An exposed β-strand offers backbone hydrogen bonds to almost any strand that lines up beside it, so a binder has to find its specificity in the surrounding side chains. The target here, a thioesterase from Portibacter, presented such a strand, flanked by nonpolar surface and charged loops.

The target sequence: MAFEKNFQVRWSEIDLNMHLTSSAYVKYITDTRMSFFVDNGFGLDEMAKHQLGPIVLWEKSYYFKEVHPDQKFTVKITNAGESENGGMMRLEQRIYNEKGENCFLAYTLIAFLDLRLRKMIAPPEALAKVLASLPKSENYKIIPKEELRDADARPM

The starting design, an 85-residue minibinder: GKRRVDLAGDVFEVDPKDVSELSIVYGIDDDGRYASLVVKTKSGEEFTATVPANFDSLFDIGDNSPEVQALLDLLDALFEIMLNS

The two are predicted to dock like this:
């Protein structure tokens, strides 16, 4: 079942044009990722027990539609892919307004560090089960090694 | 008409009404962590502006450098014009 969290726009997050600021979209998808791990029993205390640091290797976000004052909105997370060795995962997050329109889309490639060794490791079995609870997005794939570093290449 | 956009010394000209996609990329390359604003036009042109960034964990992407905040402020300005065109 897809993980989702509902929010209401805060007045402090509205720019002078009466819309949610672009930085707020990024903050809400970040907060939703945290809520997903906490709600599934793998919050900060559990990560600390495993000496795990979840890191972002890259994130690409697309801005489609505004979110207006006094609107509620929903952030959803789905599994958009895995590396061949199972050590990295691509998340898809979408923000929907009250009309059900997709206002924002993000793809995030994450990895897990062993904080003592400072090395990437596969998620421990309990965390892997939490991640596997996410349904696959339509564009889910096993991500080839050559695409892991070049997830929309640095523009220049 | 086209607008002149100056971000961290990078200057490009785009008509905000011609914008078809706005995106921001946070990434890591040989020079370190970066954030890039990517603007695509309806005619298929693509413009970028890139600044240093300092993200490292899944839970702190939203808190970033003054350079990234300036990039996000620019995104807000373009997004508003795009939405009203």
């Amino acid at each position: 079942m897809a993980f989702e969290k509902n929010f209401q726009v805060r007045w402090s997050e509205i720019d002078l044009n009466m819309h949610l600021t672009s930085s707020a979209y990024v903050k809400y998808i970040t907060d939703t990722r945290m809520s997903f791990f906490v709600d599934n029993g793998f919050g900060l205390d559990e990560m600390a027990k495993h000496q795990l640091g979840p890191i972002v290797l890259w994130e690409k976000s697309y801005y489609f539609k505004e979110v207006h004052p006094d609107q509620k909105f929903t952030v959803k997370i789905t599994n958009a892919g895995e590396s061949e060795n199972g050590g990295m995962m691509r998340l898809e997050q979408r923000i929907y307004n009250e009309k059900g329109e997709n206002c924002f889309l993000a793809y995030t490639l994450i990895a897990f560090l062993d904080l003592r060794l400072r090395k990437m490791i596969a998620p421990p079995e309990a965390l892997a089960k939490v991640l596997a609870s996410l349904p696959k997005s339509e564009n889910y794939k096993i991500i080839p090694k050559e695409e892991l570093r070049d997830a929309d290449a640095r523009p220049m | 008409g086209k607008r002149r956009v100056d971000l961290a010394g990078d200057v490009f000209e785009v008509d905000p009404k011609d914008v078809s996609e706005l995106s921001i990329v946070y990434g890591i390359d040989d020079d370190g962590r970066y954030a890039s604003l990517v603007v695509k036009t309806k005619s298929g042109e693509e413009f970028t502006a890139t600044v240093p960034a300092n993200f490292d964990s899944l839970f702190d992407i939203g808190d970033n450098s003054p350079e990234v905040q300036a990039l996000l402020d620019l995104l807000d300005a373009l997004f508003e014009i795009m939405l009203n065109s």

The binder's third strand paired with target E59, S61 and Y63. One of its loops lay against target M34, L44 and M47, and its helix ran past target S22 and Y63. All structures and binding outcomes here were computed, with nothing measured. Each candidate was made from, and compared with, the best design so far, called the reference.

With L58I, the binder's predicted association with the target improved. In the binder's loop, L58 had only grazed target P54 and I55. Isoleucine settled against target R33, F37, P54, V56 and I110, and its backbone hydrogen-bonded to R33 and P54. The two side chains are isomers, so shape probably explained the gain: branching nearer the backbone seemed to suit this mostly nonpolar pocket. A few contacts elsewhere were lost, but this candidate became the reference.

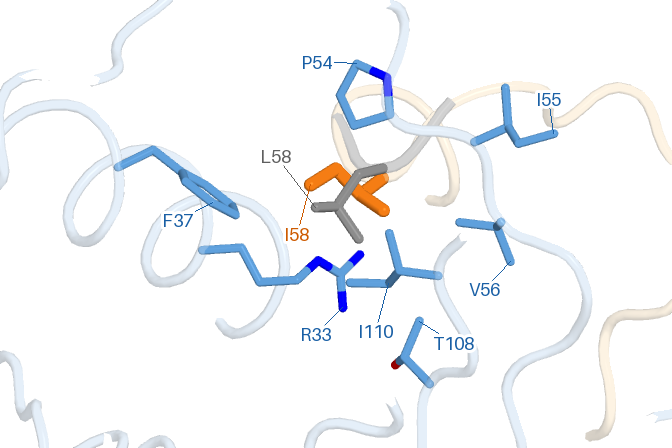
L58I beside target R33, F37, P54, V56 and I110, with the old side chain in gray, the new one in orange and target residues in blue. Here and below, any dashes link polar atoms that lie close in one sampled model; the description keeps to bonds found in a majority of the models.

Changed by S23N, the binder was predicted to bind much less strongly. Serine and asparagine both rested against target Y62 from the pairing strand, so the contacts did not explain the drop.

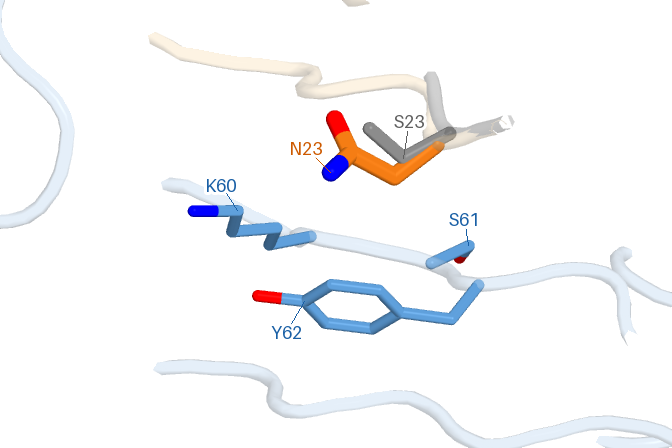
S23N beside target K60, S61 and Y62.

Computationally, the candidate carrying F55A bound less well than the reference. The loop's F55 had leaned on target V56, whereas alanine held no steady contact. The pose shifted, and although new contacts appeared elsewhere, binder I58 lost its hold on target R33. The ring may have helped position the whole loop.

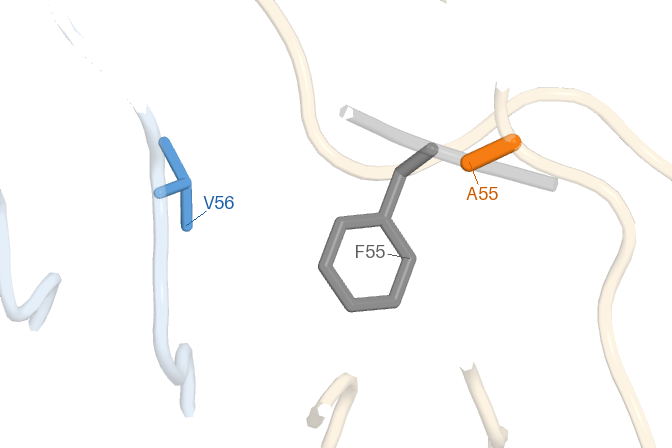
F55A beside target V56.

Introducing V25D was a large setback for predicted binding. Binder V25, in the pairing strand, had lain against target K60. An aspartate might seem a natural partner for lysine, yet no reliable pose emerged. Plausibly, a poor strand former with a charge to bury could not replace valine's nonpolar contact.

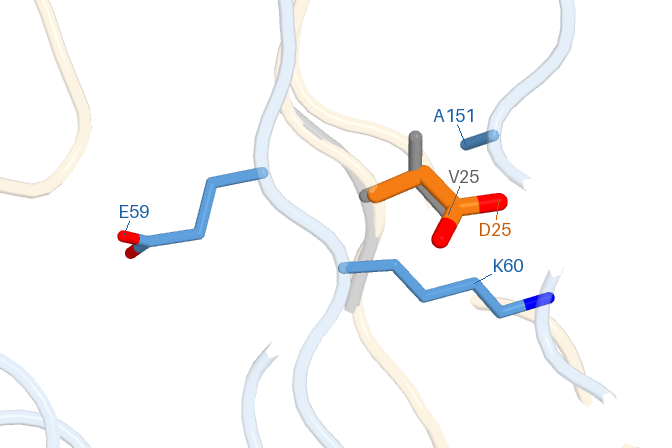
V25D, laid onto the reference pose, beside target E59, K60 and A151.

As for N64F with E80R, predicted binding was about the same. In the binder's loop, F64 reached target S23, V26 and K27, where asparagine had only brushed S23. On the helix, R80 kept the contact with target N17, shedding both a hydrogen bond to H19 and an unfavorable closeness to the acidic E66. Gains and losses may have cancelled, and the reference was kept.

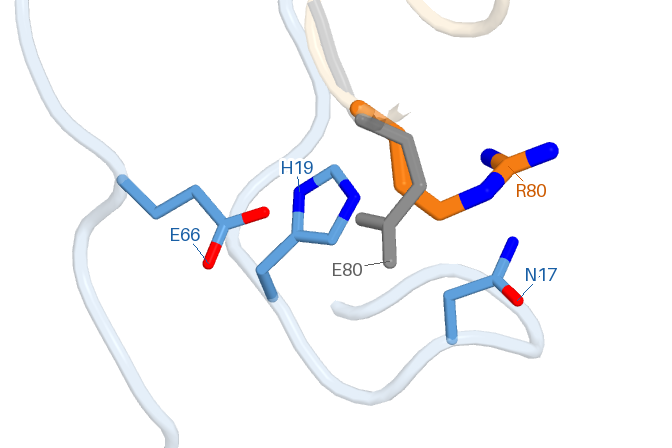
E80R beside target N17, H19 and E66.

I58F made the binder a worse partner for the target in the prediction. Phenylalanine touched target G53 and L115, giving up the pocket and backbone hydrogen bonds that isoleucine had held. Its neighbors F55 and F59 also lost contacts. The ring was probably the wrong size and shape, however hydrophobic.

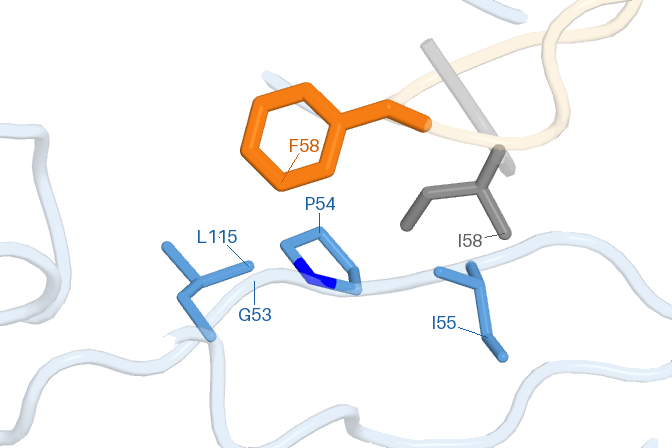
I58F beside target G53, P54, I55 and L115, with the old binder laid onto the new pose.

With L22V and F79M together, the modelled association deteriorated sharply. Binder V22 preserved the strand's backbone hydrogen bond to target Y63. On the helix, F79 had spanned target Y63, F64 and K65, while methionine reached only Y63. Losing the broad ring was a plausible cause, though the two changes could not be separated.

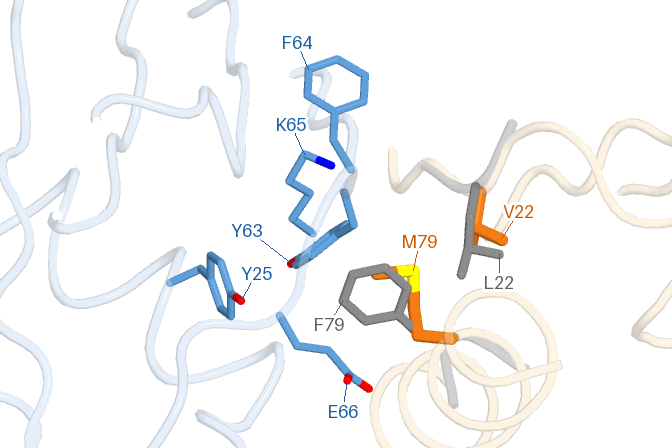
F79M, made together with L22V, with target Y25, Y63, F64, K65 and E66.

Given F59L, the binder was expected to bind less strongly. The loop's F59 had covered a nonpolar patch formed by target M34, F37, L44, M47 and P54. Leucine retained only M34, and binder I58 lost its hydrogen bond to target R33. The smaller side chain apparently could not span the patch.

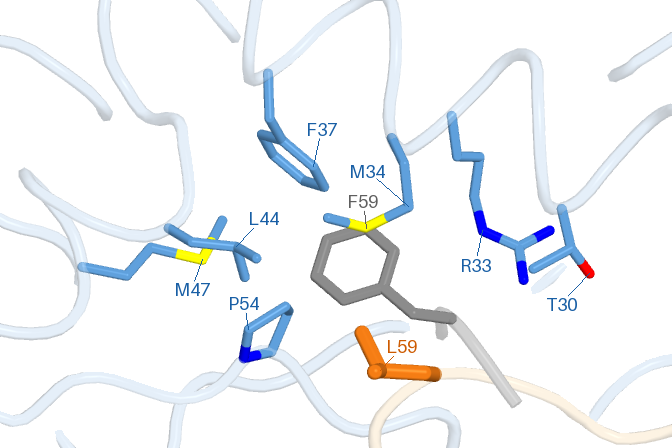
F59L beside target M34, F37, L44, M47 and P54.

In the calculations, the candidate with L22F and I58N bound far less favorably than the reference. It had no dependable pose from which to read contacts. Asparagine put a polar amide where binder I58 had filled a greasy pocket, and phenylalanine added bulk where binder L22 had paired with target Y63. Either could have been responsible.

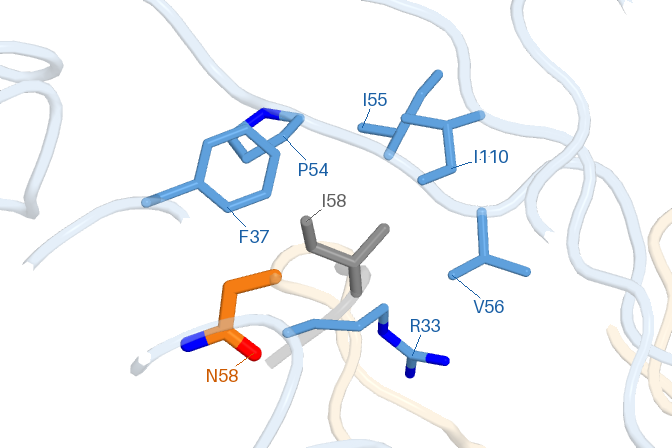
I58N, laid onto the reference pose, beside target R33, F37, P54, V56 and I110.

Introduced together, F59W and N64Y were a setback for predicted binding. Tryptophan kept most of the loop's nonpolar patch but missed target F37, and binder I58 again let go of target R33. Binder Y64 rested on target S23. The larger ring at 59 may have unsettled the loop, although the tyrosine could also have contributed.

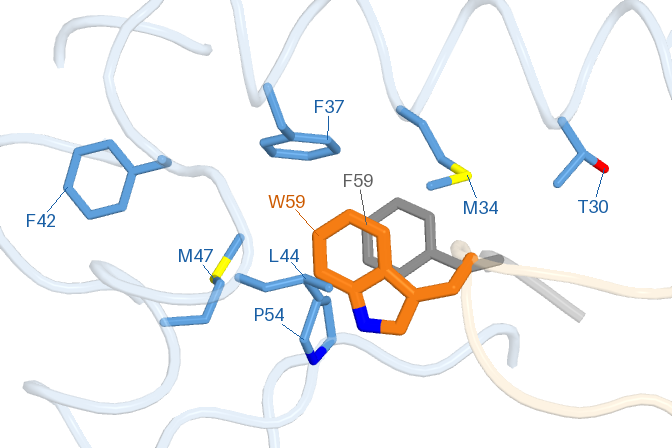
F59W beside target M34, F37, L44, M47 and P54.

In the case of F79N, computed binding suffered badly. Asparagine abandoned target Y63, F64 and K65 and merely skimmed E66. Made alone, this change showed how much the helix position mattered, probably because a short amide cannot supply the flat nonpolar face of a ring.

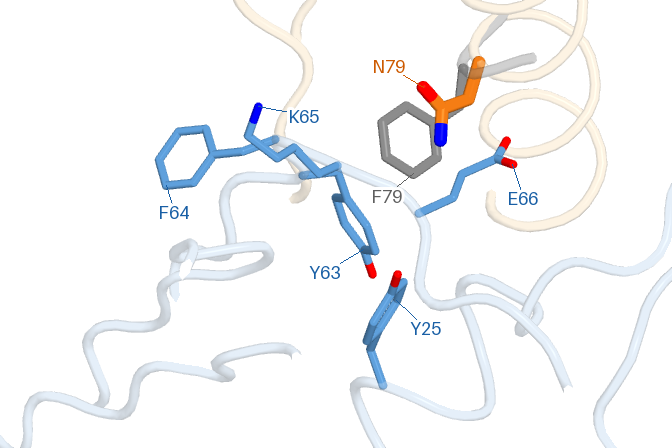
F79N beside target Y63, F64, K65 and E66.

D76K with F79Y made the binder's predicted binding far worse. No trustworthy pose was found. On the helix, D76 had sat near target D15, so lysine might have relieved a repulsion, but it also removed the carboxylate that hydrogen-bonded to target S22. Tyrosine added a hydroxyl to the closely packed ring at 79. The pair left open which change did the harm.

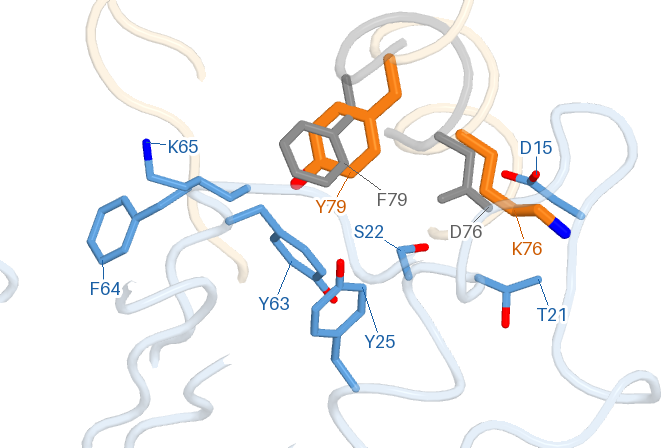
F79Y and D76K, laid onto the reference pose, with target D15, S22, Y63, F64 and K65.

With L72Y and E80R, the predicted association improved. On the helix, Y72 kept the backbone hydrogen bond to target S22 and extended leucine's contact with S23 to take in S22 and V26. Binder L75 also regained target S22. R80 again touched target N17, losing the H19 hydrogen bond and the repulsion from E66. Since E80R had appeared in a neutral pair, the broader ring was a tempting explanation, but neither change was tested alone. Both entered the new reference.

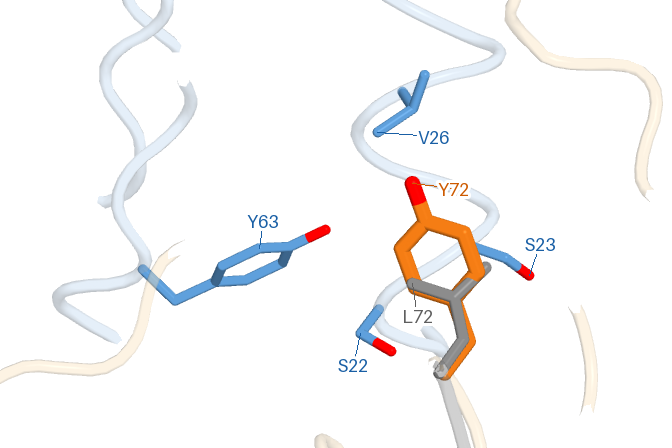
L72Y beside target S22, S23, V26 and Y63.

Altered by G27D, the binder was expected to bind much less strongly. In the pairing strand, G27 had scarcely met target L57 and W58. Aspartate lay against W58 and formed a salt bridge with target R149. Meanwhile, binder D29 and Y34 lost target R154, and binder T48 lost target P155. The new bridge seemed a poor trade for that grip on the target's tail.

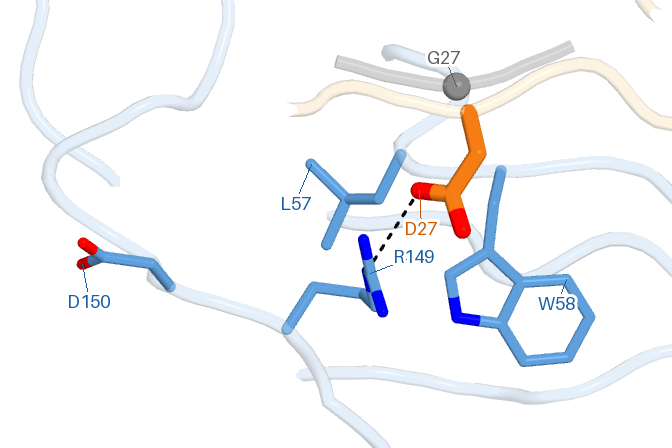
G27D beside target L57, W58, R149 and D150.

Computationally, the candidate combining G27D with G62F bound less well than the reference. Binder D27 again bridged to target R149, with the same losses at R154 and P155. In the loop, F62 rested on target V26 and K27, which glycine had hardly reached. The drop was smaller than with G27D alone, suggesting that this added packing partly compensated.

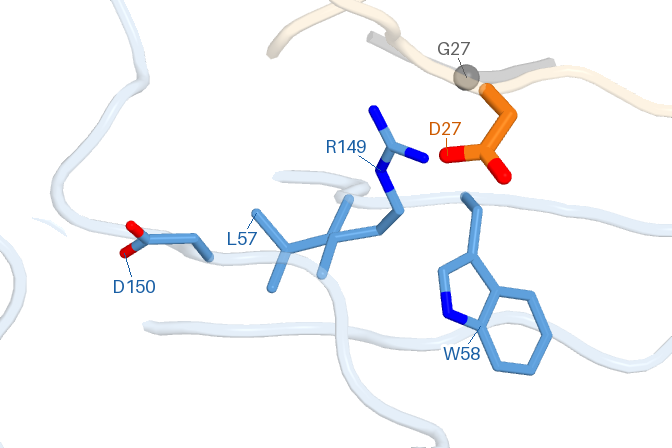
G27D beside target L57, W58, R149 and D150, in the candidate that also carried G62F.

The best design overall carried L58I, L72Y and E80R. Its predicted binding was far better than that of the starting design, and its interface was modelled with confidence.

Its sequence: GKRRVDLAGDVFEVDPKDVSELSIVYGIDDDGRYASLVVKTKSGEEFTATVPANFDSIFDIGDNSPEVQALYDLLDALFRIMLNS

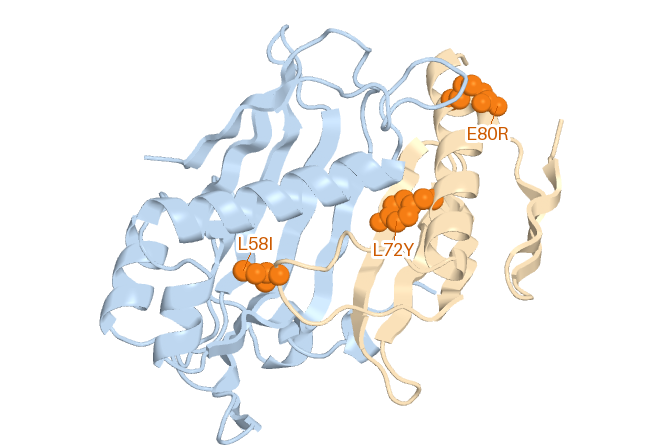
The final complex, with the target in pale blue, the binder in pale orange and the side chains that differ from the start as orange spheres.

For this target, the predictions favored a binder strand paired through L22, I24 and Y26 with target Y63, S61 and E59. Along it, they preferred small serine at 23, nonpolar valine at 25 and glycine at 27, with binder D29, Y34 and T48 holding target R154 and P155.

In the binder's loop, they favored closely fitted hydrophobic side chains: phenylalanine at 55 against target V56, isoleucine at 58 in the pocket by target F37 and I110, and phenylalanine at 59 across target M34, L44 and M47. On the helix, they favored phenylalanine at 79 against target Y63 through K65, and tyrosine at 72 together with arginine at 80. D76, bonded to target S22, was retained but never tested alone.

The changes to avoid, by these predictions, were asparagine at 23 or 79, aspartate at 25 or 27, a ring at 58, and smaller side chains at 55 or 59. Even a new salt bridge did not pay when established contacts were lost with it.